Residue replacements in a nanobody modelled against a Nigerium DUF2505 protein

The target, a DUF2505 domain-containing protein from Nigerium, possibly a single domain of it, had this sequence: MKLTARHHFKASPDRVLAMLTDPAFLAHACERLGAHSHEVTVDGEASGSPTTSTRAVVEAPSEVSRFIGKTLTVVQTVAWGPRTASGGRDGRLDIAVPGLPVTLTGAAALSGTDAETSIDYDGELTVNVPFVGRQIEEQAAPEITGVLNSQQAIGEEWLATH

The starting binder, a nanobody of 119 residues, had this sequence: QVQLVESGGGLVQAGGSLRLSCAASGSVDVDYEDGWYRQAPGKQRELVATITSGGDIDYADSVKGRFTISRDNAKNTVYLQMNSLKPEDTAVYYCRHLIVVGPYYLDYWGQGTQVTVSS

A model of the two together, with the target as the first chain:
Amino acid sequence: MKLTARHHFKASPDRVLAMLTDPAFLAHACERLGAHSHEVTVDGEASGSPTTSTRAVVEAPSEVSRFIGKTLTVVQTVAWGPRTASGGRDGRLDIAVPGLPVTLTGAAALSGTDAETSIDYDGELTVNVPFVGRQIEEQAAPEITGVLNSQQAIGEEWLATH
Amino acid sequence: QVQLVESGGGLVQAGGSLRLSCAASGSVDVDYEDGWYRQAPGKQRELVATITSGGDIDYADSVKGRFTISRDNAKNTVYLQMNSLKPEDTAVYYCRHLIVVGPYYLDYWGQGTQVTVSS
């Protein structure tokens, strides 16, 4: 299933990337989104080609807790390329739930001016389960999009106060 | 998409037996729970029995020792063997198939089959 999102920030591309690769911001975003715990790693400098990895433990819905336990782990990885000639960035997004046949893989394109930044996300949500994978994808897609859009709102607040 | 086909309901004398069947279209290799629920006129739908993909079985207290839930995985079919039937067992019986994939689930219900136990 194709997923797309577009985020806007009133800040330069370099400031937005610095935020998106800041461990303090990534931890803050996990907490704002209700994670029970999180582990954040950032490899490389924002001026180079940084990679972020966020491991968040979230509450499982009660309907499924007898099968998967009370929590599940979500791993999000973003690998950013170097600054492009236009001053933007290209990134690769991966979201997985360890041990489950659910993945999101996609591209992020960060572009803008000194005054504002856009990030275009274009990904593929795959639930590799015969007969029902598409139905699960349809159930999952609005939740994933909702989380991404909440991360934008959290980022806008962060940039306004930092 | 999964569809459920129920069979085996009908009219039976008290003390008799019936076997309900629920065949699911589409086989999946993930966690699931099959269940039988019933709803008598003017009452809320209640759990009768469940069986999970892991083989865990649970019964309502009112049917323990009289009803047996089982599953034939090759036929993707769940059964409810109902013995020593009482007039109180009169209800519409529904099968339920719950498919679990991580935090997501799909909840399928049959159309229901009438069970009538005469005294």
């Amino acid at each position: 299933m194709k997923l797309t999102a577009r985020h806007h920030f009133k800040a330069s591309p370099d400031r937005v990337l610095a935020m998106l690769t800041d461990p303090a911001f990534l931890a803050h975003a996990c907490e704002r989104l209700g994670a029970h715990s999180h582990e954040v790693t950032v490899d490389g400098e924002a001026s180079g080609s940084p990679t972020t990895s966020t491991r968040a433990v979230v509450e499982a819905p009660s309907e499924v807790s007898r099968f998967i336990g009370k929590t599940l782990t979500v791993v999000q990885t973003v690998a950013w390329g170097p600054r492009t000639a236009s001053g933007g960035r290209d990134g690769r997004l991966d979201i997985a739930v360890p041990g489950l046949p659910v993945t999101l893989t996609g591209a992020a394109a960060l572009s803008g001016t000194d005054a504002e930044t856009s990030i275009d996300y274009d990904g593929e949500l795959t639930v590799n389960v015969p007969f029902v994978g598409r139905q699960i994808e349809e159930q999952a897609a609005p939740e994933i999009t909702g989380v991404l859009n909440s991360q934008q709102a959290i980022g806008e607040e962060w940039l306004a106060t930092h | 998409q999964v569809q459920l086909v129920e069979s085996g309901g009908g009219l039976v004398q008290a003390g008799g037996s019936l076997r309900l069947s629920c065949a699911a279209s589409g086989s999946v290799d993930v966690d699931y729970e099959d269940g039988w629920y019933r709803q008598a006129p003017g009452k809320q739908r209640e759990l009768v029995a469940t069986i999970t993909s892991g083989g865990d079985i649970d019964y309502a207290d009112s049917v323990k020792g009289r009803f047996t839930i089982s599953r034939d995985n090759a036929k993707n079919t769940v059964y409810l063997q109902m013995n020593s039937l009482k007039p109180e067992d009169t209800a519409v019986y529904y099968c339920r198939h719950l498919i679990v994939v991580g935090p997501y689930y799909l909840d399928y219900w049959g159309q229901g089959t009438q069970v009538t136990v005469s005294s």

The site combined two stretches of the target. One ran from Pro61 to Leu72 and included a helix bearing Arg66 and Phe67. The other led from a loop containing Val129 and Val132 into a helix bearing Gln135, Ile136, Gln139, Ala140 and Glu143. The nanobody reached both, mainly through CDR3 and CDR1, two of its three binding loops. Residues are numbered sequentially along each chain rather than by an antibody convention. All structures and binding outcomes described here were computed, and none was measured.

1. With tyrosine in place of Leu98 in the binder's CDR3, the predicted affinity for the target was higher. Leucine had only grazed target Arg66 and Phe67, whereas tyrosine rested against Phe67 and formed a hydrogen bond to the backbone of target Glu63. An aromatic ring tipped with a hydroxyl can serve both a nonpolar surface and a polar partner, which probably outweighed the contacts lost between binder Thr52 and target Phe67 and between binder Ile99 and target Val132. This became the best design so far.

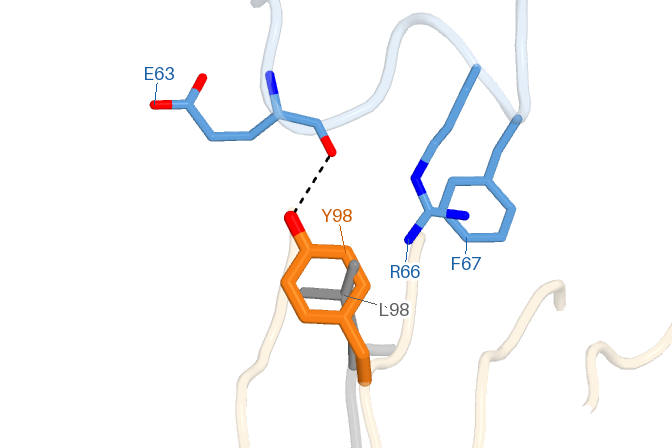
Tyrosine in place of binder Leu98 near target Glu63, Arg66 and Phe67, with the old side chain gray, the new one orange and target residues blue. The close-ups each come from a single predicted structure, whose polar contacts are dashed; the text counts only contacts that most of the models share.

2. The design with serine in place of Asp34, in CDR1, was predicted to associate far less readily than the best design so far. The aspartate had made no consistent contact with the target, yet the serine variant could not be placed reliably. Contacts did not explain this, although a role in holding the binder's loops in shape was possible. Asp34 was retained.

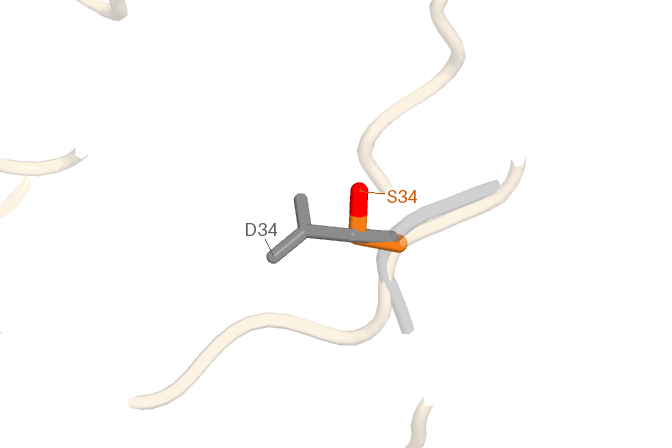
Serine in place of binder Asp34, overlaid on the earlier design's pose, with no target residue close enough to draw.

3. For phenylalanine in place of Tyr32 in CDR1, together with glutamine in place of Pro103 in CDR3, modelled binding was about as tight as before. Either ring at position 32 merely brushed target Phe67, and glutamine lay against target Pro61 and Leu72 just as proline had. Its methylene groups may have supplied a similar nonpolar surface. Neither replacement was carried forward.

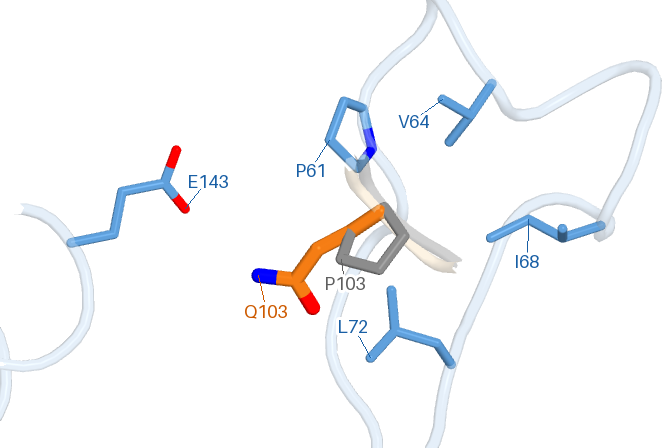
Glutamine in place of binder Pro103, shown with target Pro61, Val64, Ile68, Leu72 and Glu143.

4. Tryptophan in place of Tyr104, in CDR3, rendered the binder more potent in the prediction. Tyrosine had lain against target Ile136, Gln139 and Ala140 and hydrogen-bonded to Glu143. Tryptophan preserved these interactions and also reached target Val102, on a neighboring strand. The larger indole probably covered more nonpolar surface while still offering a donor to the carboxylate. This design, with Tyr98 and Trp104, became the best so far.

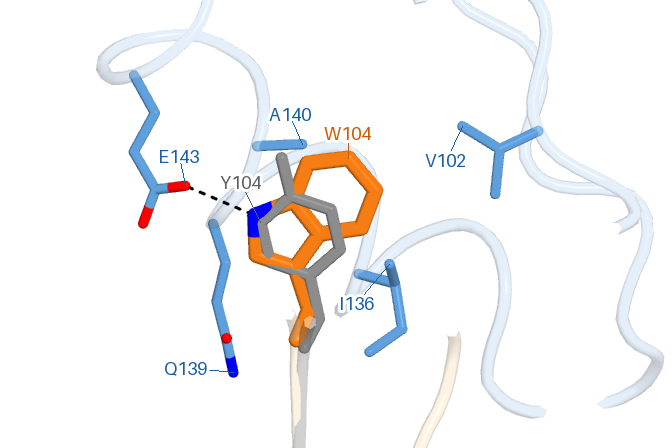
Tryptophan in place of binder Tyr104, shown with target Val102, Ile136, Gln139, Ala140 and Glu143.

5. After lysine was put in place of Val100 in CDR3, the computed affinity was far lower. Valine had nestled against target Val64 and Phe67, while the lysine variant had no dependable bound position. A long, charged side chain was probably a poor match for this hydrophobic patch, where its amino group would lose water without gaining a partner. Val100 stayed.

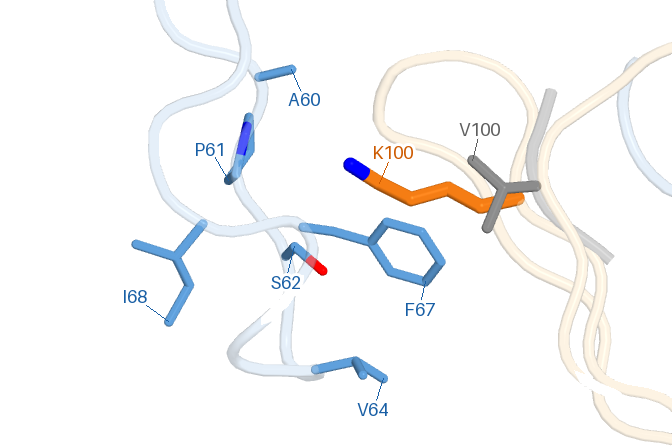
Lysine in place of binder Val100, shown with target Pro61, Val64, Phe67 and Ile68.

6. The design with arginine in place of both Val30 and Asp31, in CDR1, was expected to associate much less readily. Binder Val30 had touched target Val129, and binder Asp31 had touched target Phe67. No convincing arrangement of the complex emerged with the arginines. Bulky positive groups may have suited these nonpolar partners poorly, but the loss could not be assigned to either replacement, and both were discarded.

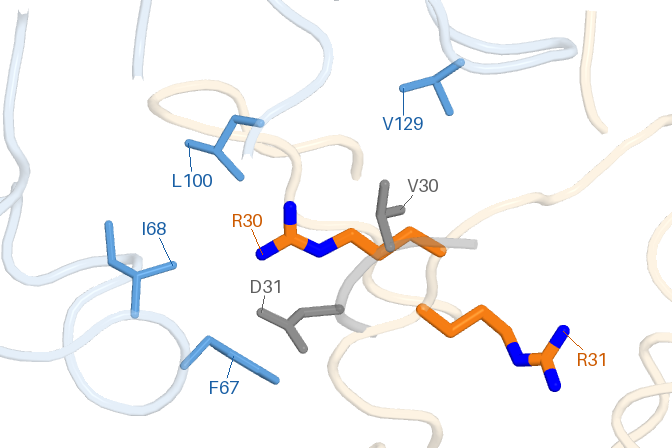
Arginines in place of binder Val30 and Asp31, overlaid on the earlier design's pose, with target Phe67, Ile68, Leu100 and Val129.

7. With arginine in place of Gly102 in CDR3, the binder was predicted to hold the target far more loosely. Glycine had made only faint contact with target Val64, Ile68 and Leu100, and the variant's position on the target was uncertain. There may have been little room for a side chain among these hydrophobic residues, or the loop may have needed a backbone conformation that glycine adopts easily. Gly102 was kept.

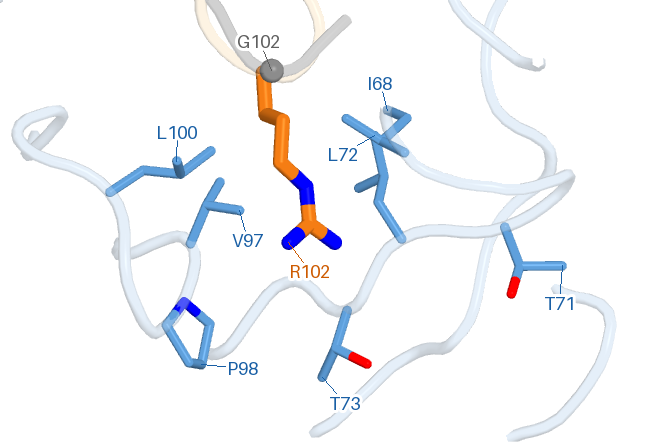
Arginine in place of binder Gly102, shown with target Ile68, Leu72, Val97 and Leu100.

8. Glutamine in place of Tyr105, in CDR3, left the binder's predicted potency about the same. The ring's contacts with target Glu63 and Val64 disappeared, but the hydrogen bond from the binder's backbone to target Gln139 persisted. The ring therefore seemed to add little, and the backbone bond did not depend on it. The best design so far kept Tyr105.

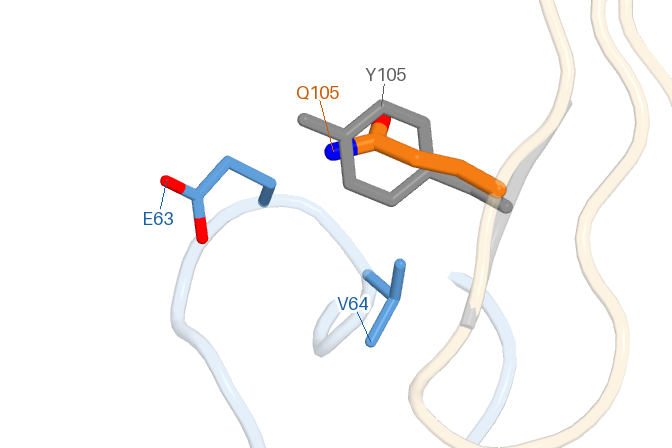
Glutamine in place of binder Tyr105, shown with target Glu63 and Val64.

9. With phenylalanine in place of Tyr32, this time alone, the modelled affinity was essentially unchanged. Both side chains only skimmed target Phe67. In agreement with design 3, the hydroxyl at this CDR1 position appeared dispensable. The replacement was not adopted.

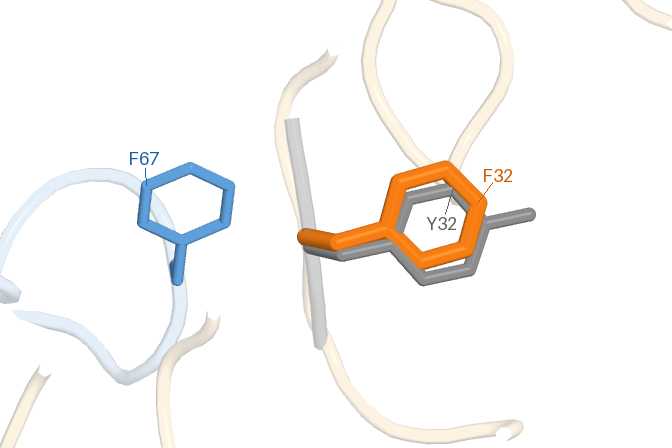
Phenylalanine in place of binder Tyr32, shown with target Phe67.

10. The design with methionine in place of Tyr98 and tyrosine in place of Trp104 was predicted to associate less readily than the best so far. Methionine still touched target Phe67 but lacked the hydrogen bond to the Glu63 backbone. Tyrosine at 104 kept the bond to target Glu143 but no longer reached target Val102. Binder Thr52 regained contact with target Phe67, evidently without compensating. Design 4 suggested that the return to tyrosine accounted for at least part of the loss, while methionine's share remained unresolved. Tyr98 and Trp104 were retained.

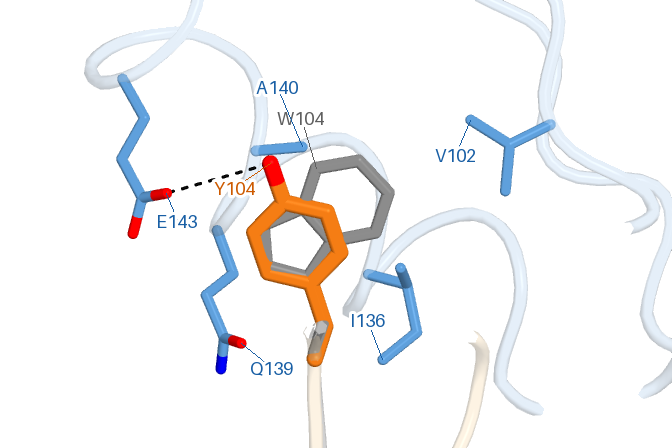
Tyrosine in place of binder Trp104, shown with target Val102, Ile136, Gln139, Ala140 and Glu143.

11. For proline in place of Asp31, together with asparagine in place of Tyr32, the computed binding was tighter. Local contacts changed little: proline leaned on target Phe67 as aspartate had, and asparagine was as marginal there as tyrosine. Elsewhere, binder Ile99 recovered its contact with target Val132. Proline may have stiffened CDR1 or made a better neighbor for an aromatic ring than a carboxylate did, but neither replacement was examined alone. Both joined Tyr98 and Trp104 in the new best design so far.

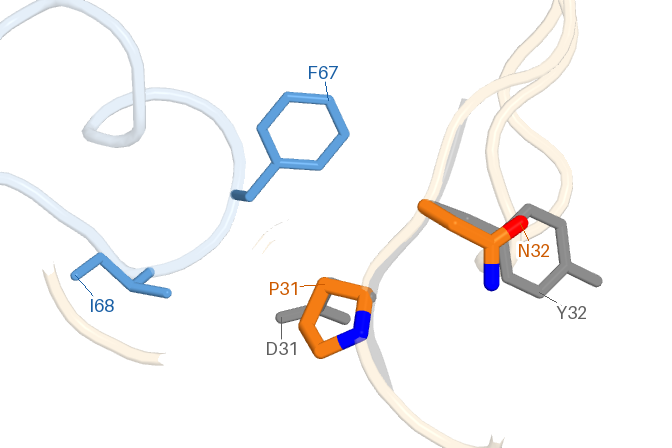
Proline and asparagine in place of binder Asp31 and Tyr32, shown with target Phe67 and Ile68.

12. Serine in place of Val100 made the binder less potent in the model. Serine still met target Val64 and Phe67, and binder Tyr98 gained a contact with target Arg66. The partners at position 100 were thus unchanged, but a small polar group presumably covered them less well than valine's branched hydrocarbon. Together with the larger loss for lysine, this pointed to a preference for a compact nonpolar side chain. Val100 again stayed.

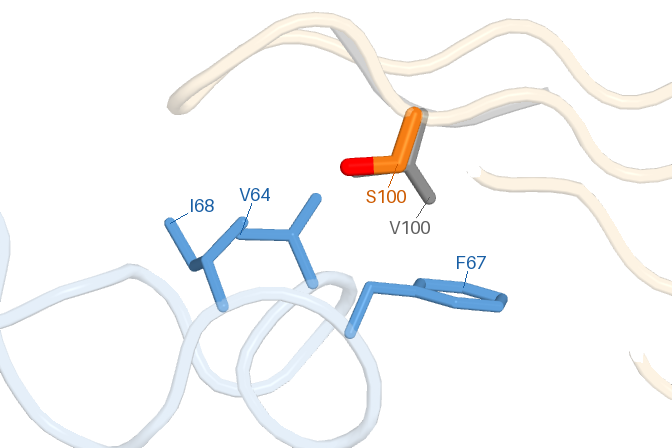
Serine in place of binder Val100, shown with target Val64, Phe67 and Ile68.

13. After tryptophan was put in place of Tyr98 and asparagine in place of Gly102, the predicted affinity was far lower. Tryptophan spread across target Glu63, Val64, Arg66 and Phe67 but did not form the hydrogen bond to the Glu63 backbone. Asparagine pressed against target Ile68, Leu72 and Leu100, where glycine had made little or no contact. Broader contact thus brought no benefit. The missing bond, a polar amide among hydrophobic residues, or both could have been responsible. Neither replacement was kept.

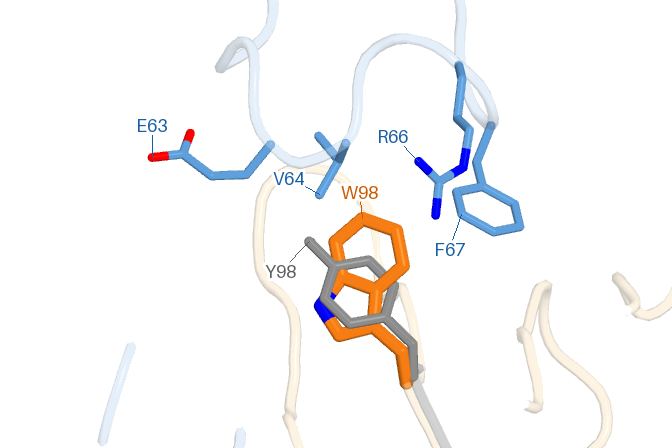
Tryptophan in place of binder Tyr98, shown with target Glu63, Val64, Arg66 and Phe67.

14. The design with aspartate in place of Glu33, in CDR1, was computed to associate far less readily. Glutamate had formed a salt bridge with target Arg66 and lain against Phe67, whereas the variant could not be positioned with any assurance. Aspartate carries the same charge but is one methylene shorter, so reach probably mattered as well as charge. Glu33 was retained.

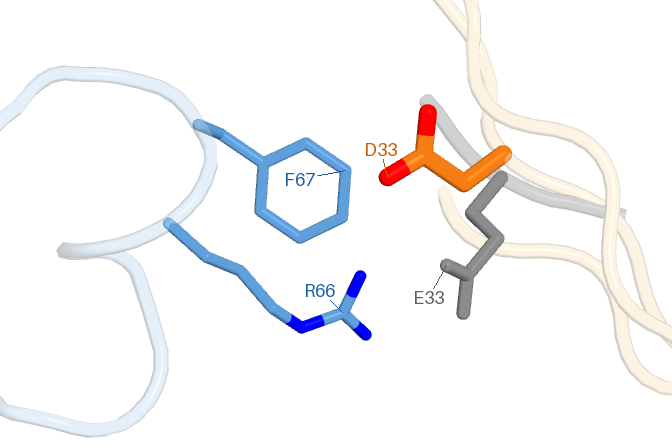
Aspartate in place of binder Glu33, overlaid on the earlier design's pose, with target Arg66 and Phe67.

15. With glutamine in place of Trp104, predicted binding was much looser. Tryptophan had covered target Val102, Ile136, Gln139 and Ala140 while bonding to Glu143, and no reliable complex was obtained without it. Glutamine can also donate a hydrogen bond, so the broad ring was probably the missing feature, consistent with the order of tryptophan, then tyrosine, then glutamine. Trp104 was kept.

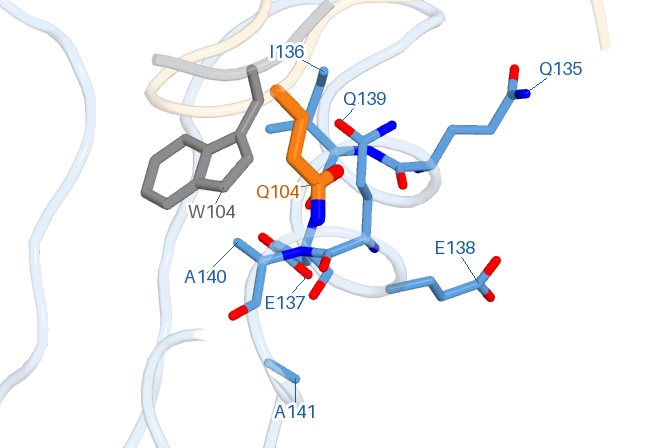
Glutamine in place of binder Trp104, overlaid on the earlier design's pose, with target Gln135, Ile136, Gln139 and Ala140.

Design 11 was the best overall, differing from the start by Pro31, Asn32, Tyr98 and Trp104. It was predicted to bind far better than the starting nanobody, although confidence in its modelled interface was only moderate. Its sequence was: QVQLVESGGGLVQAGGSLRLSCAASGSVDVPNEDGWYRQAPGKQRELVATITSGGDIDYADSVKGRFTISRDNAKNTVYLQMNSLKPEDTAVYYCRHYIVVGPWYLDYWGQGTQVTVSS

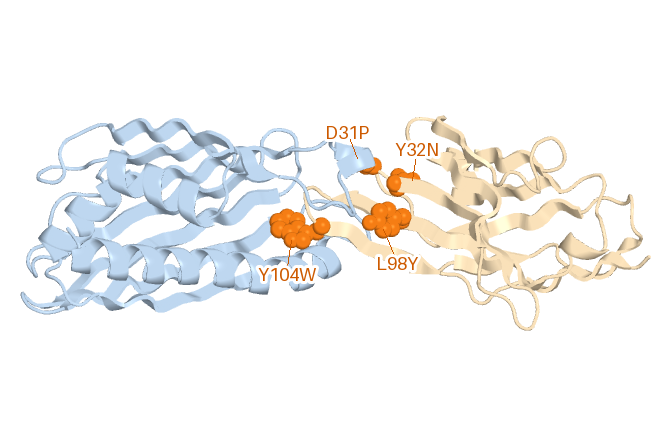
The whole final complex, with the target pale blue, the binder pale orange and side chains that differ from the start as orange spheres.

The predictions favored a binder that covered the target's hydrophobic patches and placed polar groups precisely at their edges. Around target Phe67, this meant tyrosine at binder position 98 to bond with the target's Glu63 backbone, a compact nonpolar valine at 100, and glutamate at 33 to reach target Arg66. Pro31 and Asn32 were favored as a pair. Along the target helix from Ile136 to Glu143, binder position 104 called for a large aromatic donor, preferably tryptophan. Binder Val28, Ile99, Val101 and Leu106 added nonpolar contact around target Val129, Val132 and Ile136, while binder Gln1 and Tyr108 hydrogen-bonded to target Phe131 and Gln135, respectively, though none of these positions was varied.

Binder positions 32, 103 and 105 tolerated the alternatives tried without a predicted gain from phenylalanine or glutamine. The predictions disfavored lysine or serine at 100, paired arginines at 30 and 31, a shorter acid at 33 and glutamine at 104. They also favored leaving binder Gly102 and Asp34 intact, although those residues made little or no contact with the target.